Shaping a nanobody against monothiol glutaredoxin-S5

The surface we'll look at belongs to monothiol glutaredoxin-S5, a plant protein. The binder covered an exposed strand edge and the helices and loops around it, a patch that mixed backbone hydrogen-bonding groups with hydrophobic side chains. Nothing was measured in a lab: every structure and outcome here was computed.

The target sequence was: MENLQKMISEKSVVIFSKNSCCMSHTIKTLFLDFGVNPTIYELDEINIGREIEQALAQLGCSPTVPVVFIGGQLVGGANQVMSLHLNRSLVPMLKRAGALWL

The starting nanobody was: QVQLVESGGGSVQPGESLRLSCQASGRSISLLTTAWYRQAPGKQRELVARIFDFGGIGYGDSAWGRFTISRDNTRNTVYLQMTSLNVEDTAVYYCNGQGRDEYDPSYVYFYWGRGTQVTVSS

Co-folded model of the target and the binder:
């Protein structure tokens, strides 16, 4: 849990993913279109990946990736990010997190 | 310390409605991002709805336009209005909260209620 807190607090947009997840690429592209470069952790490639998966499960995240945090707050998976985009809430959230300037 | 207490669960027939309440204490609900999750027997816990501290709302896949999340800052309470309930909605419903630390706002803490049972009998 402490490692998860450091990871989500140090960067404005954090995505937990696995190498085979095509939905992670889709939401990465969305953020890049806004000029936001998300920090992506591939849980199947990092030494503490299983520890992070266990911490994410305690937050109610299923083992399904991607899992997205903006400004340290859990947003959810790809569907929740896309829903926020479509209802015009994503850009305000990115601005509050300091990921966008204005 | 932040505490979340759910209420409003119970047994209903298919097609009926229920409203769940989550009462927060120890901090203003306006400073929390709050959510409803549910877990049916033998299934994984899933997001139902989330209302962010700034007011934005996100729904999980299971809500299907039948469920509405809202909050009342004067009562420090978050609600889940459920309509057109069916047997597949039978689960324990949990209130969840995310709040920033008062002294180091880079830290976000997570809180869980104990849950409230909703049963929809055929």
């Amino acid at each position: 849990m402490e490692n998860l807190q450091k990871m989500i607090s140090e960067k404005s947009v954090v995505i937990f993913s696995k190498n085979s997840c095509c939905m992670s690429h889709t939401i990465k592209t969305l953020f890049l279109d806004f000029g936001v470069n998300p920090t992506i952790y591939e849980l199947d490639e990092i030494n503490i990946g299983r520890e992070i998966e266990q911490a994410l499960a305690q937050l109610g995240c299923s083992p399904t990736v991607p899992v997205v945090f903006i400004g340290g707050q859990l947003v959810g998976g790809a569907n929740q990010v896309m829903s926020l985009h479509l209802n015009r809430s994503l850009v305000p959230m990115l601005k509050r997190a300091g990921a966008l300037w204005l | 310390q932040v505490q979340l207490v759910e209420s409003g669960g119970g047994s209903v027939q298919p097609g009926e409605s229920l409203r769940l309440s989550c009462q927060a204490s120890g901090r203003s609900i306006s400073l929390l991002t709050t959510a409803w999750y549910r877990q049916a027997p033998g299934k994984q816990r899933e997001l139902v709805a989330r209302i962010f501290d700034f007011g934005g709302i996100g729904y999980g896949d299971s809500a299907w336009g039948r469920f509405t999340i809202s909050r009342d800052n004067t009562r420090n309470t978050v609600y889940l209005q459920m309509t057109s309930l069916n047997v597949e909605d039978t689960a324990v419903y949990y209130c969840n909260g995310q709040g920033r630390d008062e002294y180091d706002p880079s830290y976000v803490y997570f809180y869980w209620g104990r849950g409230t049972q909703v049963t929809v009998s055929s």

Numbering runs sequentially along each chain, without an antibody scheme. At the start, the binder's R50 and Q98 hydrogen-bonded to the target's strand backbone at V75 and L74, flanked by phenylalanines from CDR2 and CDR3. In each trial a script changed the incumbent, the best design so far.

1. It seemed that the variant with D53→S, F54→L and Y59→W in CDR2 and F110→G in CDR3 bound far less strongly than the incumbent, as modelled. Binder D53 had formed a salt bridge with target R96, while F54 had rested against target M93 and R96, and F110 against target L59 and L74. No reliable pose emerged, perhaps because the charge and both rings went together.

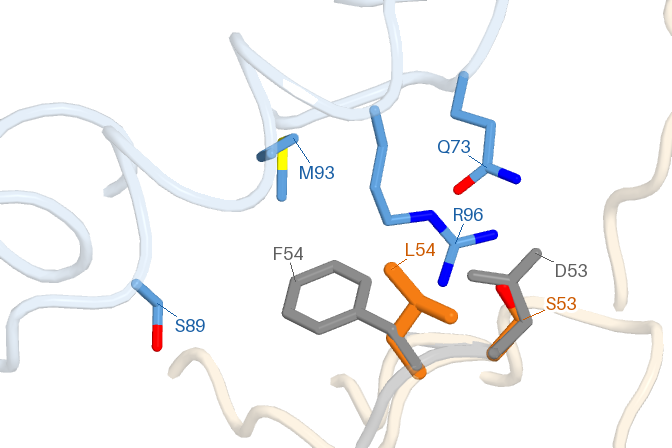
Binder changes F54→L and D53→S on the incumbent's pose, with old side chains gray, new ones orange, and target Q73, S89, M93 and R96 blue. Dashes in these pictures mark polar contacts in a single prediction; the discussion ignores those that don't recur across predictions.

2. The variant with G58→D in CDR2 and Q98→N, V108→A and Y109→Q in CDR3 was a keeper, predicted to bind better. The shorter N98 held the hydrogen bond to target L74's backbone and also reached that of G72. Binder A108 settled against target I8 and paired backbones with Q5, while D58 and Q109 only grazed the target. Smaller side chains may have let CDR3 sit closer, and this became the incumbent.

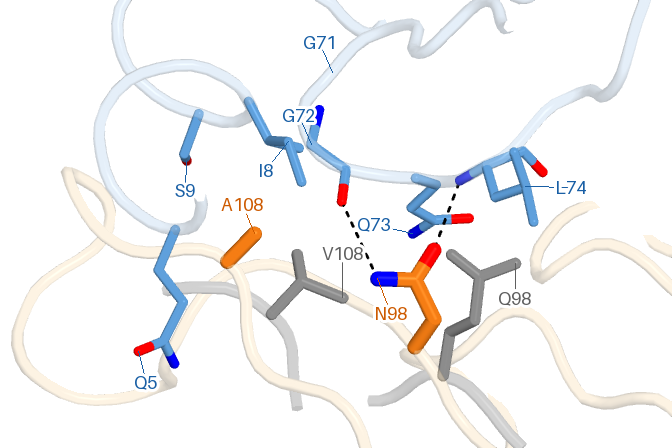
Binder V108→A and Q98→N beside target Q5, I8, G72 and L74.

3. The way I saw it, Y107→F with F110→L, both in CDR3, was a large loss for predicted binding. Binder Y107 had hydrogen-bonded to target E2, and F110 had nestled among target I8, L59 and F69. The variant could not be placed confidently; the missing hydroxyl, the missing ring or both may have mattered.

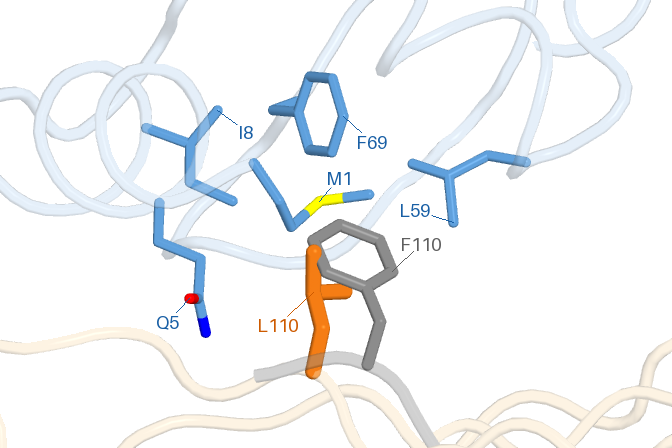
Binder F110→L among target I8, L59 and F69.

4. Per the model, F54→Y in CDR2 with N98→S in CDR3 probably lowered affinity sharply. Binder F54 had lain against target S89, M93 and R96, where an added hydroxyl might fit poorly, and serine may have been too short for N98's bonds to the strand. Without a dependable pose, both ideas stayed guesses.

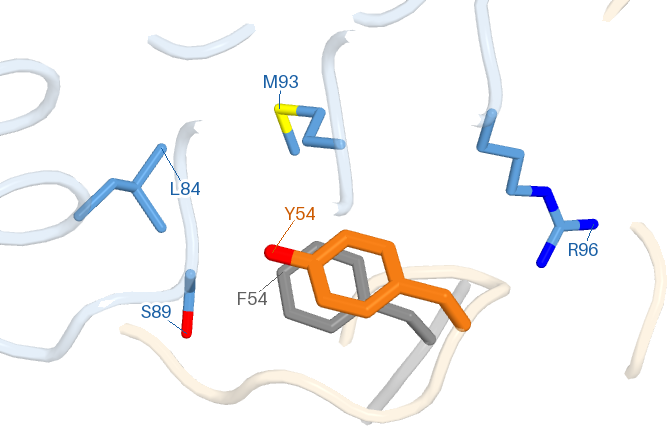
Binder F54→Y near target L84, S89, M93 and R96.

5. The variant with R50→Q and I57→T, both in CDR2, was classed as affinity-enhancing in the prediction, and became the incumbent. Binder Q50 kept the hydrogen bond to target V75's backbone, and T57 just brushed target N87. Elsewhere, the backbones of binder L31 and T33 gained hydrogen bonds to target Q73, although N98 lost its bond to target G72. The benefit may have come from a subtle reseating.

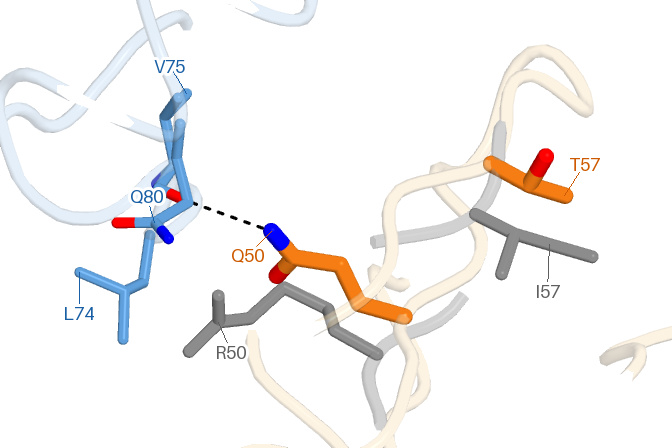
Binder R50→Q and I57→T with target L74, V75 and Q80.

6. With Q50→R and D58→M in CDR2 and R100→P and Q109→E in CDR3, predicted binding seemed far weaker than the incumbent's. Binder M58 traded aspartate's hydrogen bond to target S83 for packing against Q80 and L84. Proline gave up R100's hold on target S9, and CDR1's backbone bonds to target Q73 disappeared. The new contacts apparently did not compensate.

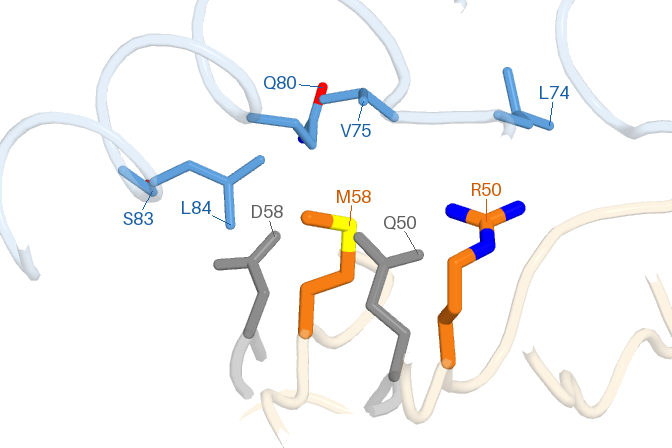
Binder D58→M and Q50→R beside target L74, V75, Q80, S83 and L84.

7. The variant with L32→M in CDR1 and S106→Y and F110→V in CDR3 was one to drop, predicted to bind far worse. Binder L32 and S106 had only skimmed the target, whereas F110 had sat among target I8, L59, C61 and F69. No trustworthy pose remained, plausibly because valine was too small for that hydrophobic site.

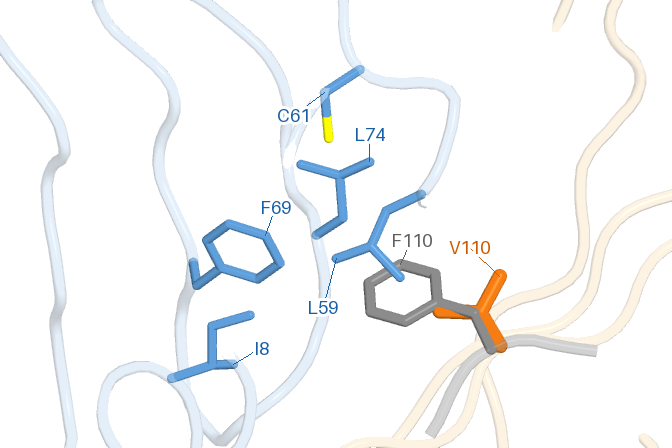
Binder F110→V among target I8, L59, C61 and F69.

8. I read T33→Q in CDR1, with G99→Y and F110→L in CDR3, as a heavy loss for computed binding. Binder T33 had held target Q73 through both backbone and side chain, and G99 had lain beside target G72 and Q73. Placement became uncertain. Larger residues may have crowded the strand, but the F110 ring was also gone.

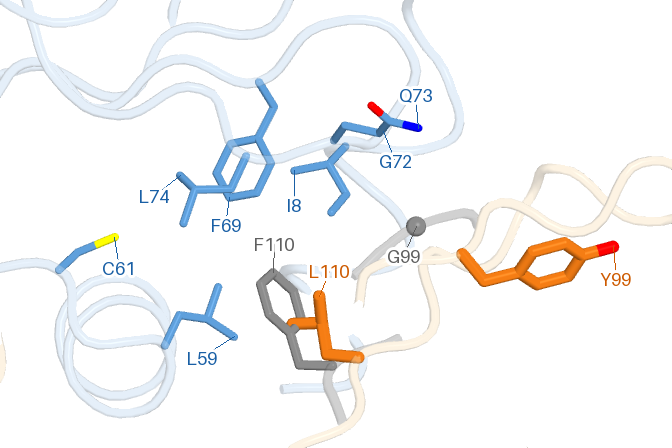
Binder F110→L and G99→Y with target I8, L59, F69, G72 and Q73.

9. According to the model, D53→E in CDR2 with S106→T, A108→L and F110→L in CDR3 probably cut affinity severely. Binder D53 had hydrogen-bonded to target Q73, and A108's backbone to target Q5 and S9. Leucine at 108 could have pushed CDR3 off that helix, though there was no convincing pose to check.

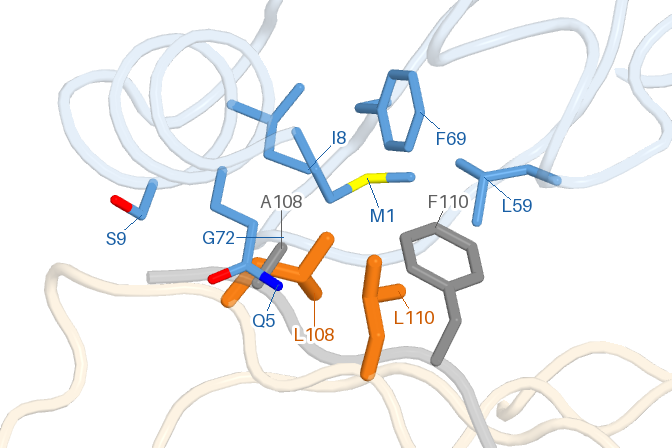
Binder A108→L and F110→L near target Q5, I8, S9 and L59.

10. The variant with D58→N in CDR2 and N98→D and F110→L in CDR3 was computed to be strongly affinity-lowering. Binder D58 had hydrogen-bonded to target S83, and N98 to target L74's backbone. No settled pose was found. Aspartate lacks asparagine's side-chain hydrogen-bond donor, which could matter at a strand edge, but F110→L again clouded the interpretation.

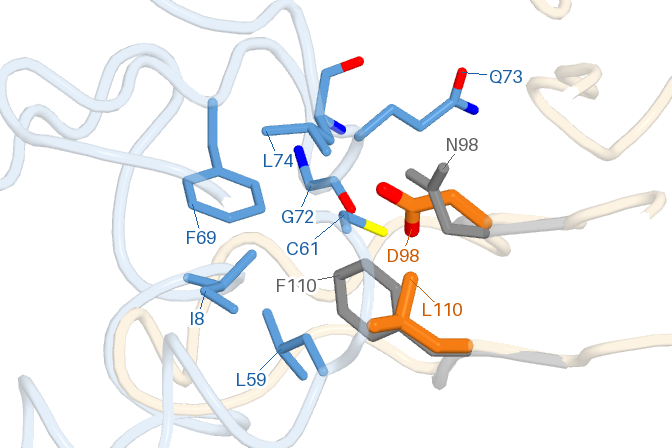
Binder F110→L and N98→D on the incumbent's pose, with target I8, L59, G72 and L74.

11. The variant with D53→S in CDR2 and R100→W, E102→H and Q109→E in CDR3 appeared, in the model, to bind far less strongly than the incumbent. Binder D53, R100 and Q109 had hydrogen-bonded to target Q73, S9 and Q5 respectively, while E102 had no regular partner. Disturbing those polar links together may explain why no clear pose emerged.

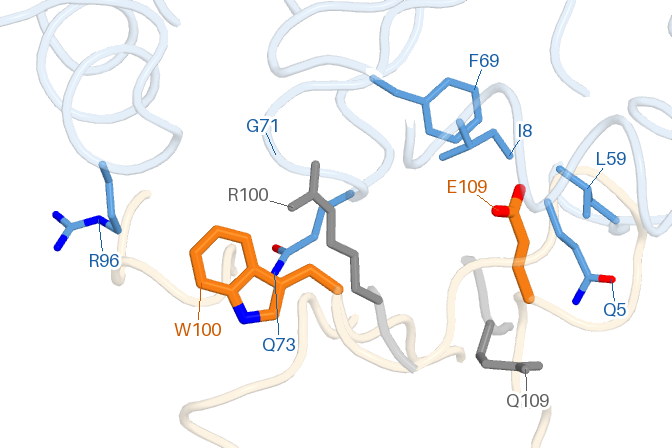
Binder R100→W and Q109→E on the incumbent's pose, with target Q5, I8, G71 and Q73.

12. The variant with T57→D in CDR2 and G99→P and R100→G in CDR3 was a discard, expected to bind much worse. Removing the binder's arginine cost its packing and hydrogen bond at target S9, and CDR1 loosened its grip on target Q73. Proline beside a flexible glycine may also have reshaped the loop.

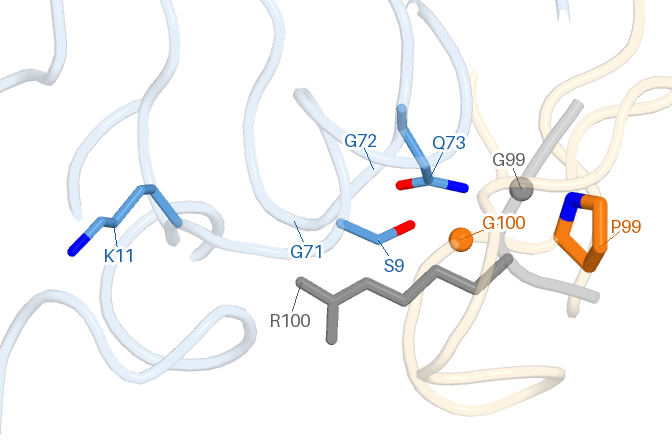
Binder R100→G and G99→P beside target S9, G71, G72 and Q73.

13. To my eye, L32→N in CDR1, Q50→R and D53→R in CDR2, and S106→H in CDR3 amounted to a major loss for predicted binding. Binder Q50 had bonded to target V75's backbone, and D53 to target Q73. The pose was unresolved, but D53 had originally paired with target R96, so reversing its charge could have brought repulsion.

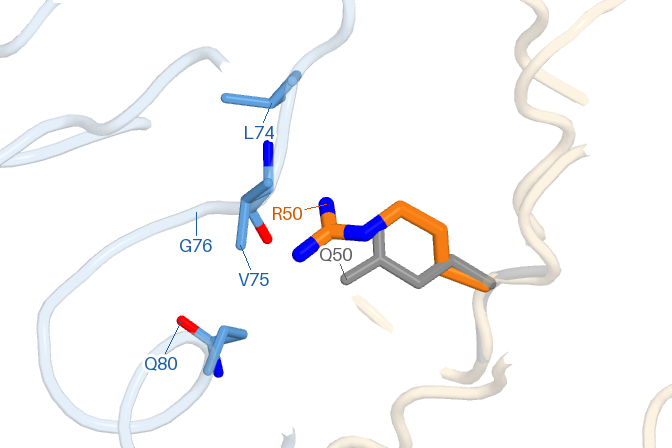
Binder Q50→R on the incumbent's pose, with target L74, V75, G76 and Q80.

14. Per the model, I29→V in CDR1 with Q50→R and G56→Y in CDR2 probably boosted affinity, making this the incumbent. Where glycine had made no lasting contact, binder Y56 lay against target L84 and N87. The restored R50 hydrogen-bonded to the backbones of target L74 and V75, while binder V29 stayed out of the interface. CDR1's backbone bonds to target Q73 vanished, so they were evidently dispensable here. The new ring was a plausible contributor, though it was never tested alone.

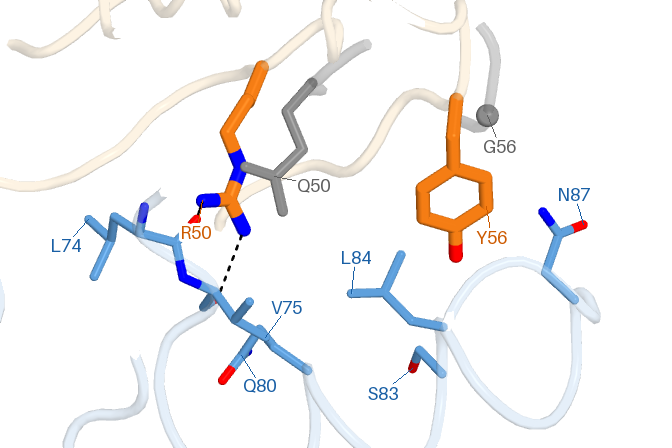
Binder Q50→R and G56→Y with target L74, V75, L84 and N87.

15. The prediction marked F54→Y and T57→L in CDR2, with Q109→E in CDR3, as steeply affinity-lowering. Binder Y54 still met target M93, exchanging S89 for R96, and binder E109 still hydrogen-bonded to target Q5. Binder R50 and framework Y37 lost bonds to the backbones of target L74 and L59, but other contacts appeared. The contacts did not explain so large a drop.

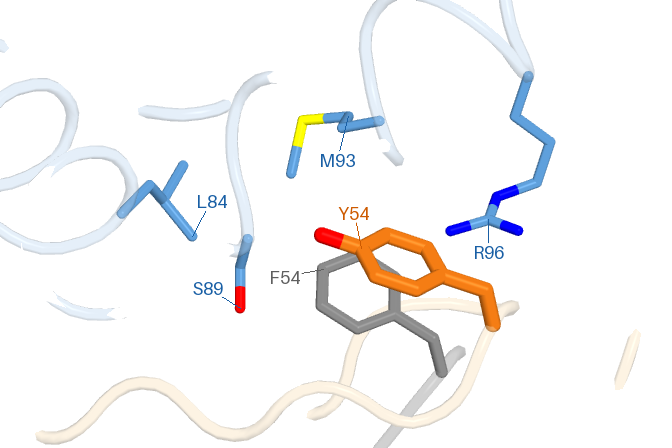
Binder F54→Y beside target L84, S89, M93 and R96.

16. It seemed that F52→D in CDR2 with G99→Y in CDR3 left modelled binding far weaker than the incumbent's. Binder F52 had leaned on target L84, a poor neighbor for a charged carboxylate, and tyrosine added bulk near target Q73. Either could explain the lack of a credible pose.

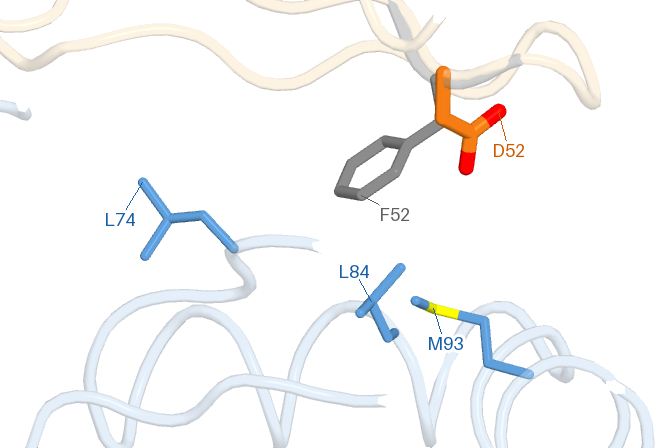
Binder F52→D on the incumbent's pose, with target L74, L84 and M93.

17. The variant with N98→E and P105→G, both in CDR3, was one to set aside, predicted to bind worse, though less drastically than the earlier losers. Binder E98 hydrogen-bonded to target Q73 and L74 but lost asparagine's bond to the G72 backbone, perhaps for want of a donor. Binder Q109 also released its bond to target Q5. Position 105 had no stable contact either way.

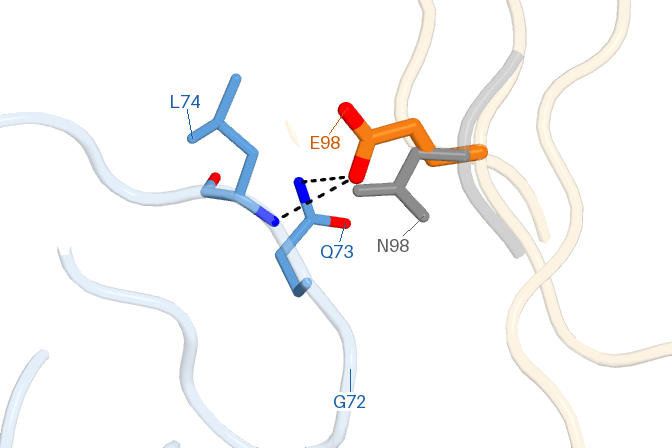
Binder N98→E beside target G72, Q73 and L74.

18. As I saw it, F54→I in CDR2 with N98→Y and Y107→Q in CDR3 was a large loss for expected binding. Binder F54 had covered target S89 and M93, and binder Y107 had rested on target Q5. No firm pose survived. Besides the loss of those rings, a bulky tyrosine probably could not reproduce N98's close bonding to the strand.

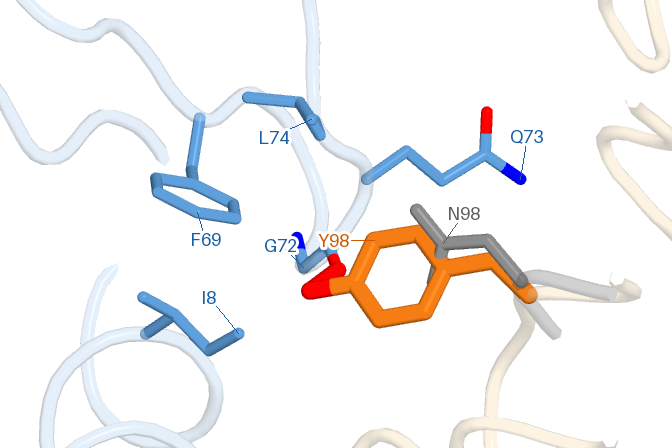
Binder N98→Y near target I8, F69, G72, Q73 and L74.

The best design was the one from trial 14, with a confidently modelled interface and far better predicted binding than the start. It carried I29→V, G56→Y, I57→T, G58→D, Q98→N, V108→A and Y109→Q, with position 50 back to arginine.

Its sequence was: QVQLVESGGGSVQPGESLRLSCQASGRSVSLLTTAWYRQAPGKQRELVARIFDFGYTDYGDSAWGRFTISRDNTRNTVYLQMTSLNVEDTAVYYCNGNGRDEYDPSYAQFYWGRGTQVTVSS

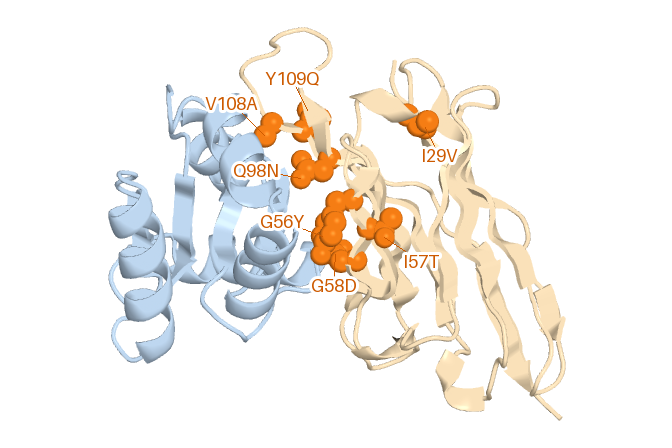
The final complex, with the target pale blue, the binder pale orange, and side chains that differ from the start as orange spheres.

So what did this target want? Changes always came in groups, so each preference is an inference. Along the target's G72 to V75 stretch, the predictions favored side chains that could hydrogen-bond to backbone: a compact asparagine at binder position 98, and arginine or glutamine at 50, depending on context. Binder T33 supplied a partner for target Q73.

On one flank, they favored binder F110 against target I8 and L59, a small A108 with its backbone near target Q5 and S9, and Y107 and a neutral Q109 beside target Q5. On the other, they favored aromatic binder residues F52, F54 and Y56 over target L84, N87, S89 and M93, with an acidic D53 facing target R96.

The things to avoid, by these predictions, were shrinking binder F110, replacing F54, D53 or R100, putting tyrosine or proline at 99, and introducing acids at 52, 98 or 109. Every variant with one of those changes was predicted to bind worse.